The target is a universal stress protein from unclassified Haladaptatus.

Target sequence: MYDDVLIPTDGTDAVEAAIEHGFGLARTYDATVHALYVVDETESGAEIVDTGAGSDTRTRYESDGRDALDALVEEGDRRDVPVSTTLVEGTPHKLIAEYAAEYDVDVIVMGTHGRSGLSRFLSGSVTERVIRTTDVPVFAVQR

Starting binder sequence: MSELAKKLVEEIVPLPDSPGILGIPIRDPKTGDLIAVAWMKDKPEAARQALEIAEAYLESRKQ

Computed backbone of the complex, before any changes:
């Protein structure tokens, strides 16, 4: 029985297939989608944005995350799938695995960088690191 | 066991350098194209879990 589906998003084209298939899976099980956006602290300078205008870099990362999460909310509305959103800063693969454990997520749906072959395209990716770190099944969707 | 389940079990692959993790390829039944891989820890129930994920995915496409 699958009640909770985690779809981590980075707001790029790479996750579009994961979103489509993840919401299809969630609708089939009448599950809730957990949309998670992680601001990678190595890219953001390791600071949480605490003010408004004045720093385009920090504001841009937070705004990009909210836009990405809003896209999943809109997909949930279109498919009648409940969506819970979370935006956090830290190390993506660790936070994804920690979220899945904390909220008793049943499956993680993620995109992959590979175009062919089953395992050789995962090396060094966030998706591979999540697979190696979590006890939760990972549905790695091809582009 | 369904025809899909039997086929999925035949294609189980390990993750390189992590023998405790298995991948179940999921293919479009019409084209044979790889859609996704269900990755999970190698446990007695792994094939059943992968089958459940694959069947749910394929059912979602029929809708």
């Amino acid at each position: 029985m699958y009640d909770d589906v985690l779809i981590p998003t980075d707001g790029t084209d790479a996750v579009e297939a994961a979103i489509e298939h993840g919401f299809g899976l969630a609708r089939t099980y009448d599950a809730t989608v957990h949309a998670l956006y992680v601001v990678d602290e190595t890219e953001s300078g390791a600071e949480i944005v605490d003010t408004g205008a004045g720093s385009d870099t920090r504001t841009r990362y937070e705004s990009d995350g909210r836009d990405a999460l809003d896209a999943l909310v809109e997909e949930g509305d279109r498919r009648d799938v409940p969506v819970s959103t979370t935006l956090v800063e830290g190390t993506p693969h660790k936070l994804i695995a920690e979220y899945a454990a904390e909220y008793d997520v049943d499956v993680i749906v993620m995109g992959t960088h590979g175009r062919s072959g089953l395992s050789r395209f995962l090396s060094g990716s966030v998706t591979e690191r999540v697979i190696r770190t979590t006890d939760v099944p990972v549905f790695a969707v091809q582009r | 066991m369904s025809e899909l389940a039997k086929k999925l079990v035949e294609e189980i692959v390990p993750l390189p350098d992590s023998p405790g993790i298995l991948g179940i390829p999921i293919r479009d039944p019409k084209t044979g194209d790889l859609i996704a891989v269900a990755w999970m820890k190698d446990k007695p129930e792994a094939a059943r879990q992968a089958l459940e994920i694959a069947e749910a995915y394929l059912e979602s496409r029929k809708q």

All structures and binding effects described here are computed predictions, not measurements.

## Mutant 1

Q: How is binding affected by the binder replacements A38G and E59I?

A: It isn't, really, in the prediction, so the starting design remains the template, the best design so far. Strand position 38 only grazes target Val138 and Phe139 either way, and helix position 59 gives up a faint contact with target Thr28.

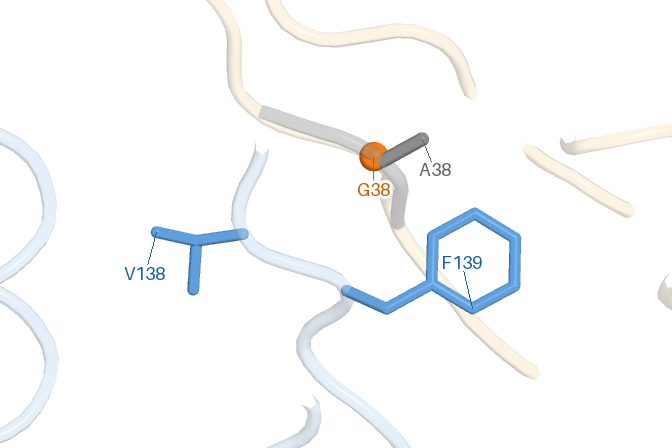
A38G near target Val138 and Phe139, with the old side chain gray, the new one orange and target residues blue. Only one of the repeated predictions is pictured each time, with dashes for its possible hydrogen bonds; the text goes by what most predictions agree on, which may be fewer bonds.

## Mutant 2

Q: Does E59Y improve or worsen binding?

A: Neither; it is predicted to be neutral and is not kept. Tyrosine rests against target Thr28, which glutamate hardly reaches, but that contact seems to count for little.

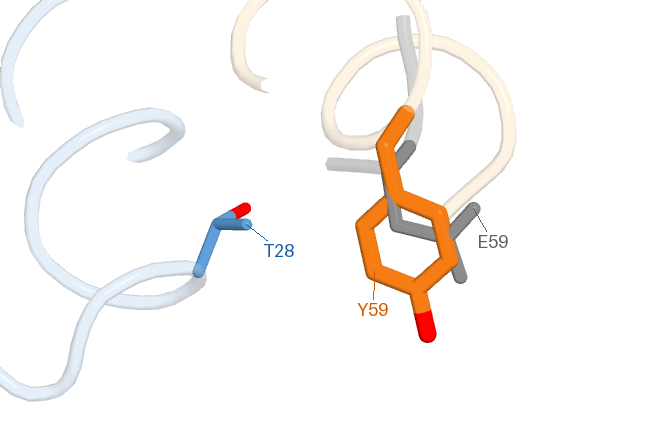
E59Y beside target Thr28.

## Mutant 3

Q: Would a mutant with D17W, I21V, A38Y and K41E lose its grip?

A: Yes, its predicted grip loosens greatly, and no reliable pose emerges. Glu41 would put a negative charge where lysine pairs with target Asp135, and Tyr38 might crowd target Val138 and Phe139. The loop replacements, near target Arg132 and Ile131, could also contribute.

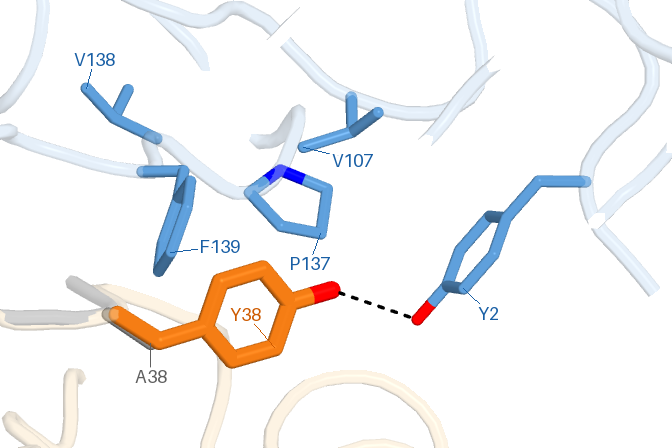
A38Y with target Tyr2, Val138 and Phe139.

## Mutant 4

Q: Is P25K worth synthesizing for tighter binding?

A: Probably not; predicted binding is unchanged. In the first strand, lysine loses most of proline's contact with target Leu118, while binder Ala56 settles against target Leu25 and Thr28. The template stays.

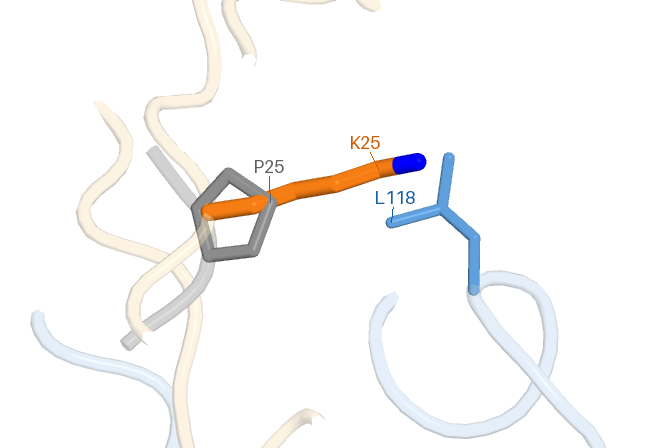
P25K beside target Leu118.

## Mutant 5

Q: How is binding affected by I21Q?

A: Hardly at all in the model, so it is not kept. This loop position trades nonpolar contact with target Ile131 for a hydrogen bond to its backbone, while binder Ser18 loses its bond to target Arg132. The changes may offset each other.

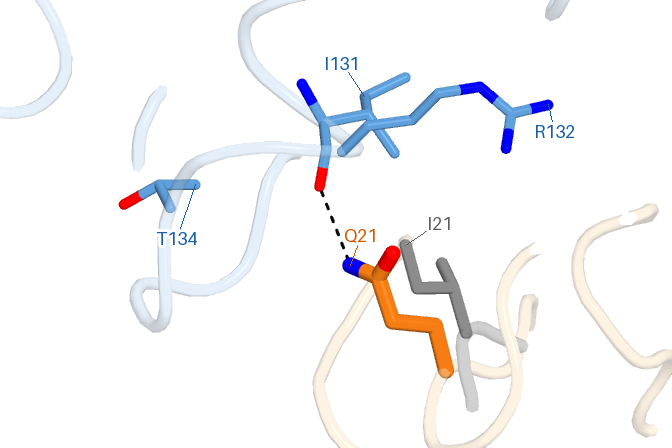
I21Q with target Ile131, Arg132 and Thr134.

## Mutant 6

Q: Can you tell me whether E52K improves or worsens binding?

A: It improves predicted binding and becomes the template. This position in the second helix keeps its backbone hydrogen bond to target Tyr29 and now also lies against target Tyr2. Lysine's long hydrocarbon stem plausibly suits the aromatic ring, and removing a negative charge may help against this acidic target.

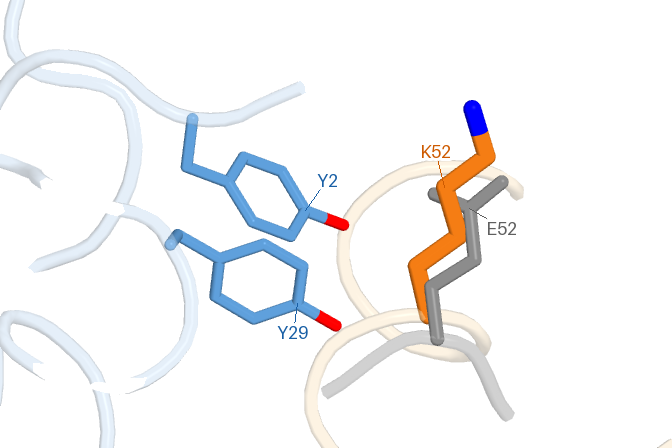
E52K with target Tyr2 and Tyr29.

## Mutant 7

Q: If Y57M were made, would the binder lose grip?

A: No, its modelled grip stays about the same, and Tyr57 is retained. Methionine preserves the helix's contacts with target His21 and Phe139 and adds target Leu25, suggesting that a flexible nonpolar chain can stand in for the ring.

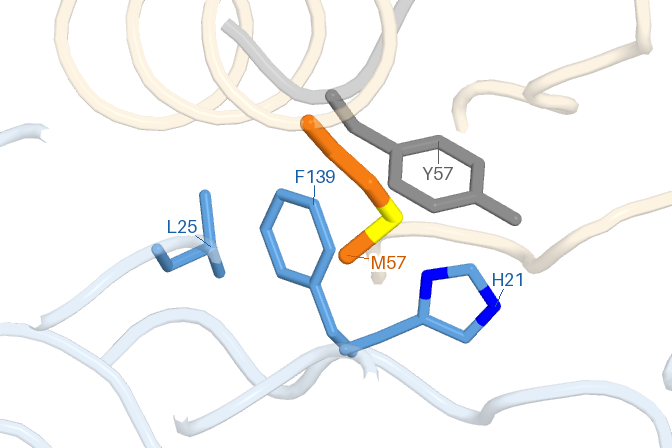
Y57M with target His21, Leu25 and Phe139.

## Mutant 8

Q: Is the mutant with A36S and A38S worth making?

A: No, it is predicted to bind far worse, with no dependable pose. In the template's second strand, Ala36 sits against target Phe139 and Val141, and Ala38 brushes target Val138 and Phe139. Burying hydroxyls on this greasy surface is probably costly, though neither serine is tested alone.

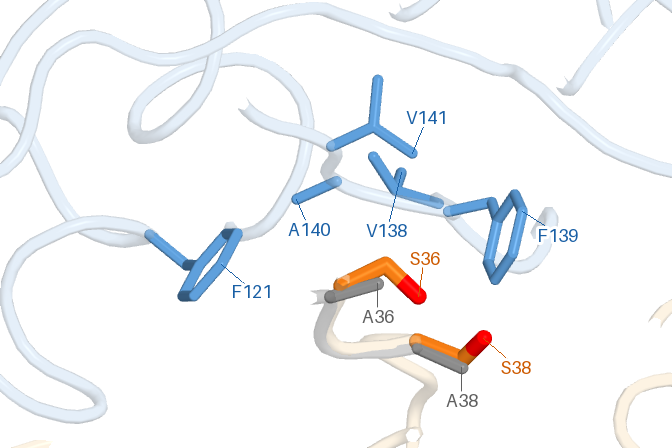
A36S and A38S with target Val138, Phe139 and Val141.

## Mutant 9

Q: How do I35V and K41R affect binding?

A: They make little predicted difference and are not kept. Val35 preserves the backbone pairing with target Gln142. Arg41 keeps the salt bridge to target Asp135 and adds a hydrogen bond to the backbone of target Arg132, but binder Lys43 loses its own bridge to that aspartate.

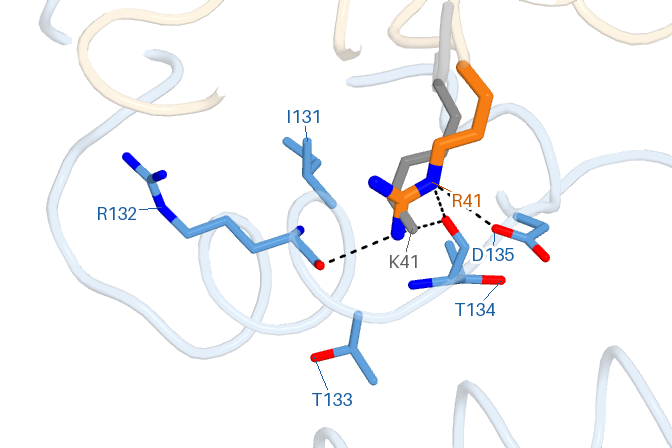
K41R with target Arg132, Thr134 and Asp135.

## Mutant 10

Q: Do Q49H and I53F improve or worsen binding?

A: They improve it in the prediction, and both enter the template. His49 hydrogen-bonds to target Tyr2, as glutamine's backbone does, and also reaches target Pro137. Ile53 touches target Tyr2, Val107 and Phe139, whereas Phe53 meets target His21, Phe139 and Val141. The larger ring may fill this mostly nonpolar patch better, but the credit cannot be divided.

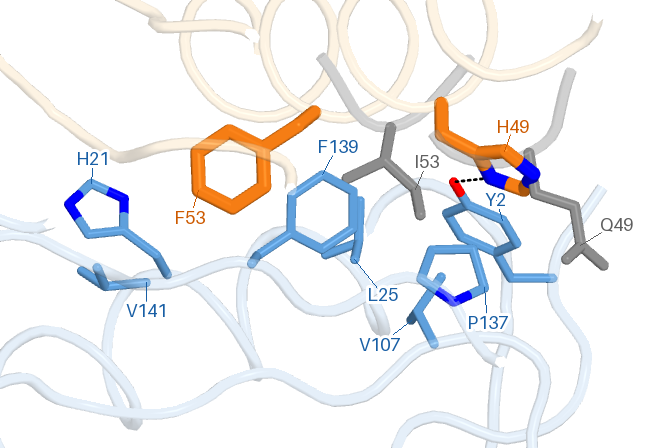
Q49H and I53F with target Tyr2, His21, Pro137, Phe139 and Val141.

## Mutant 11

Q: Would L34S with S60E loosen the binder's grip?

A: No, its grip is expected to tighten, and this becomes the template. Loop residue Ser34 hydrogen-bonds to target Gln142, which leucine only skims. Near the helix end, Glu60 replaces a serine with no lasting contact, touching target Gly24 and forming a salt bridge with target Arg79. Both offer polar groups to polar partners.

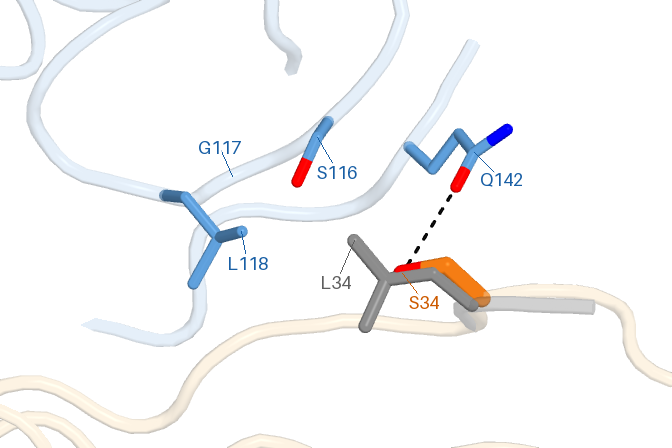
L34S with target Leu118 and Gln142.

## Mutant 12

Q: Is P16D with I21Q worth synthesizing?

A: No, it is predicted to bind worse. Asp16 gains a salt bridge to target Arg132 but loses proline's backbone hydrogen bond to it and the contact with target Ser119. Gln21 only grazes target Ile131. Since I21Q is neutral on an earlier template, losing the loop's rigid proline is the likelier cause.

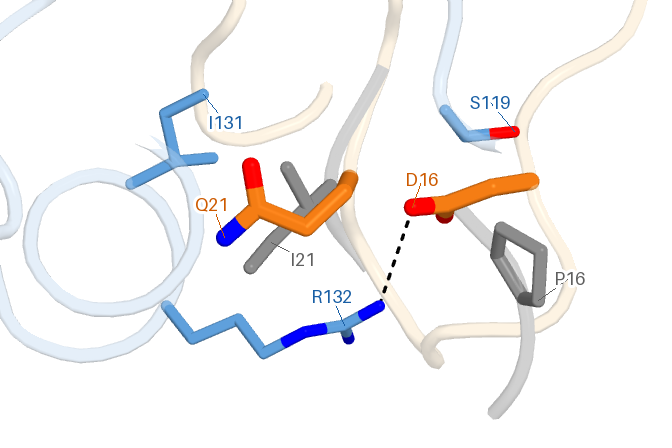
P16D and I21Q with target Ser119, Ile131 and Arg132.

## Mutant 13

Q: How is binding affected by A50P, F53H, Y57L and E60K?

A: Very negatively, according to the model. Lys60 replaces the salt bridge to target Arg79 with a close approach of like charges. His53 leaves target His21 and Val141 and brings a polar ring against target Leu25 and Val107. Pro50 touches target Pro137 but may distort the helix, while Leu57 still meets target His21. Several could share the blame.

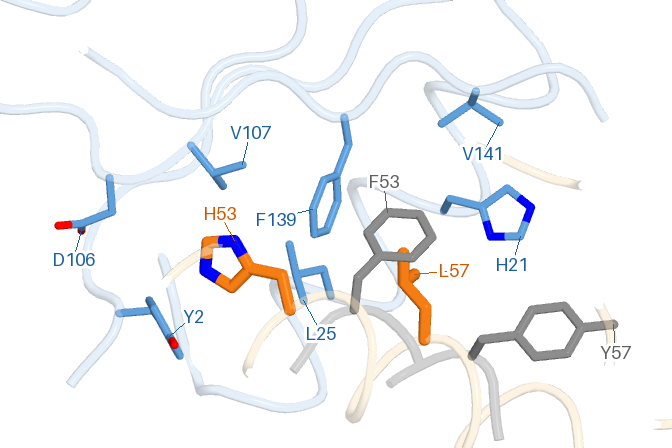
F53H and Y57L with target His21, Leu25, Val107 and Phe139.

## Mutant 14

Q: Do L15M and H49N improve or worsen binding?

A: They worsen predicted binding sharply. The shorter Asn49 loses the hydrogen bond to target Tyr2 and scarcely reaches that residue or target Pro137. Met15 shifts from target Arg132 to target Leu122, Glu128 and Ile131, and binder Pro16 loses its contacts. Either site could be responsible.

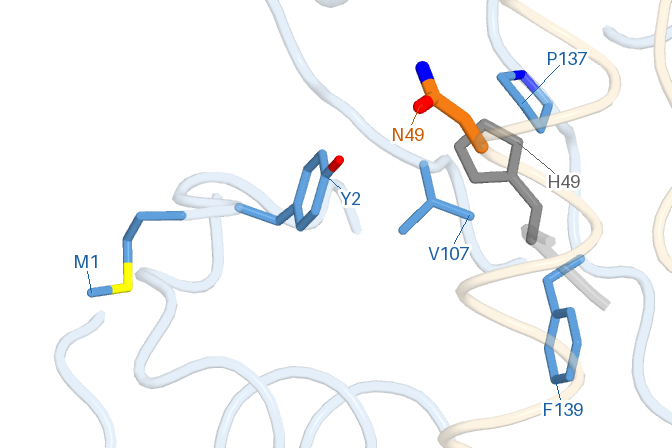
H49N with target Tyr2 and Pro137.

## Mutant 15

Q: Would a mutant with I35L, A50L, A56S and E59R lose grip?

A: Yes, its computed grip is far looser. Leu35 keeps its backbone pairing but leaves target His21 for target Arg143. Ser56 bonds to target Tyr29, abandoning alanine's seat on target Leu25 and Thr28, while Leu50 and Arg59 find no stable partner. Binder Trp39 also loses its hold on target Gly117 and Ser119, so the damage may extend beyond the replaced sites.

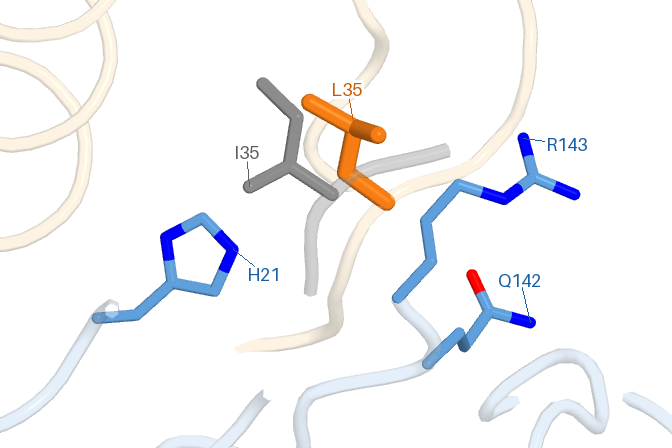
I35L with target His21, Gln142 and Arg143.

## Mutant 16

Q: Is L15Y with I26V, K52A and E59D worth making?

A: No, its predicted binding is worse. Ala52 keeps lysine's partners, Val26 loses only a faint touch on target Phe139, and Asp59 gains a hydrogen bond to target Thr28. Tyr15 spreads from target Arg132 onto target Glu128 and Ile131 while binder Pro16 loses its contacts, as in the Met15 mutant. A displaced loop is one possible cause.

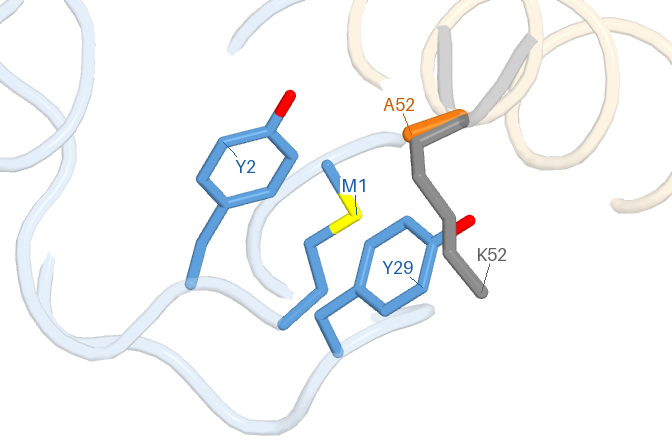
K52A with target Met1, Tyr2 and Tyr29.

## Mutant 17

Q: How is binding affected by M1L, L4E, I12V and D33E?

A: Positively, in the prediction, and all four join the template. The contacts do not explain why: binder Leu1 just brushes target Tyr29, and the other three positions make no lasting target contact before or after.

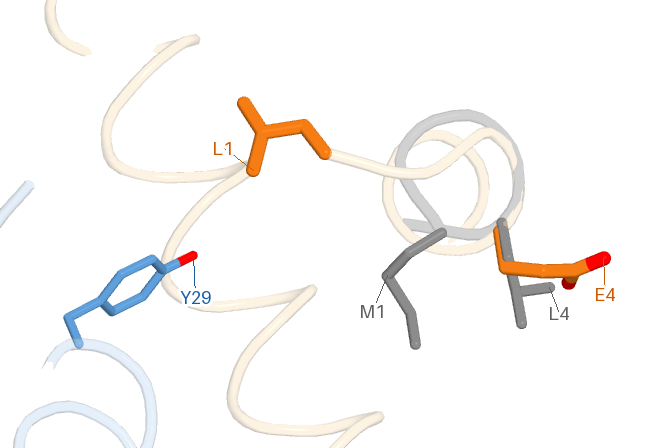
M1L and L4E with target Tyr29, the old binder laid onto the new pose.

## Mutant 18

Q: Do I35P and E60Y improve or worsen binding?

A: They are predicted to worsen it greatly. Tyr60 moves onto target Glu20 and His21, forfeiting glutamate's salt bridges to target Arg27 and Arg79. Pro35 still bonds to target Gln142 but leaves target His21, and binder Ala36 and Ala38 slip off target Val141 and Phe139 respectively. Lost charge pairing and a proline-distorted strand are both plausible causes.

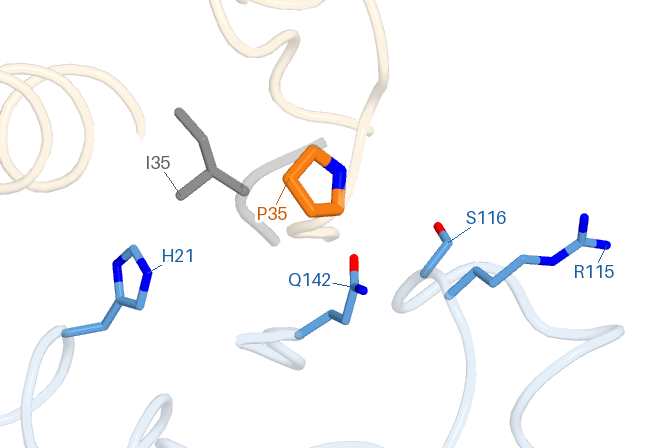
I35P with target His21 and Gln142.

## Mutant 19

Q: Would E11N with S34L loosen the grip?

A: No, the predicted grip stays about the same, so the template stands. Position 11 stays clear of the target. Leu34 reaches target Phe121, which serine does not, while binder Trp39 loses contact with target Gly117 and Leu118. That leucine can return harmlessly hints that Glu60 supplied the earlier gain.

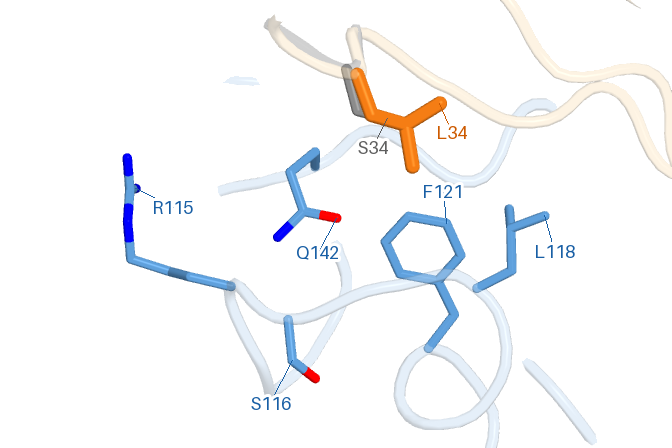
S34L with target Leu118, Phe121 and Gln142.

## What the target wants

The best design overall is mutant 17, predicted to bind far better than the start. It carries M1L, L4E, I12V, D33E, L34S, Q49H, E52K, I53F and S60E.

Final sequence: LSEEAKKLVEEVVPLPDSPGILGIPIRDPKTGESIAVAWMKDKPEAARHALKFAEAYLEERKQ

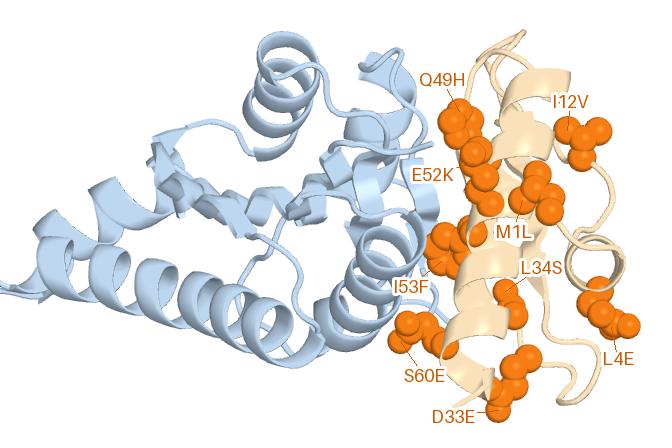
The whole final complex, with the target pale blue, the binder pale orange and side chains that differ from the start as orange spheres.

The predictions favor a binder strand whose Ile35, Val37 and Trp39 pair backbone to backbone with target Gln142, Ala140 and Val138. Binder positions 36 and 38 suit small nonpolar residues, Trp39 covers target Leu118, Ser119 and Ile131, and position 41 suits a positive charge facing target Asp135. In the binder's loop, Leu15 and Pro16 hold target Ser119 and Arg132.

Along the binder's helix, the models favor His49 and Lys52 against target Tyr2, Phe53 on target Phe139 and Val141, a small Ala56 on target Leu25, tyrosine or methionine at 57 against target His21, and an acidic residue at 60 facing target Arg27 and Arg79. Binder positions 21, 25, 34 and 59 tolerate some variation.

The predictions argue against polar or bulky residues at binder positions 36 and 38, reversed charges at 41 or 60, new prolines in the strand or helix, and replacing Leu15 or Pro16. These warnings come from mutants with several replacements, so each individual cause remains an inference.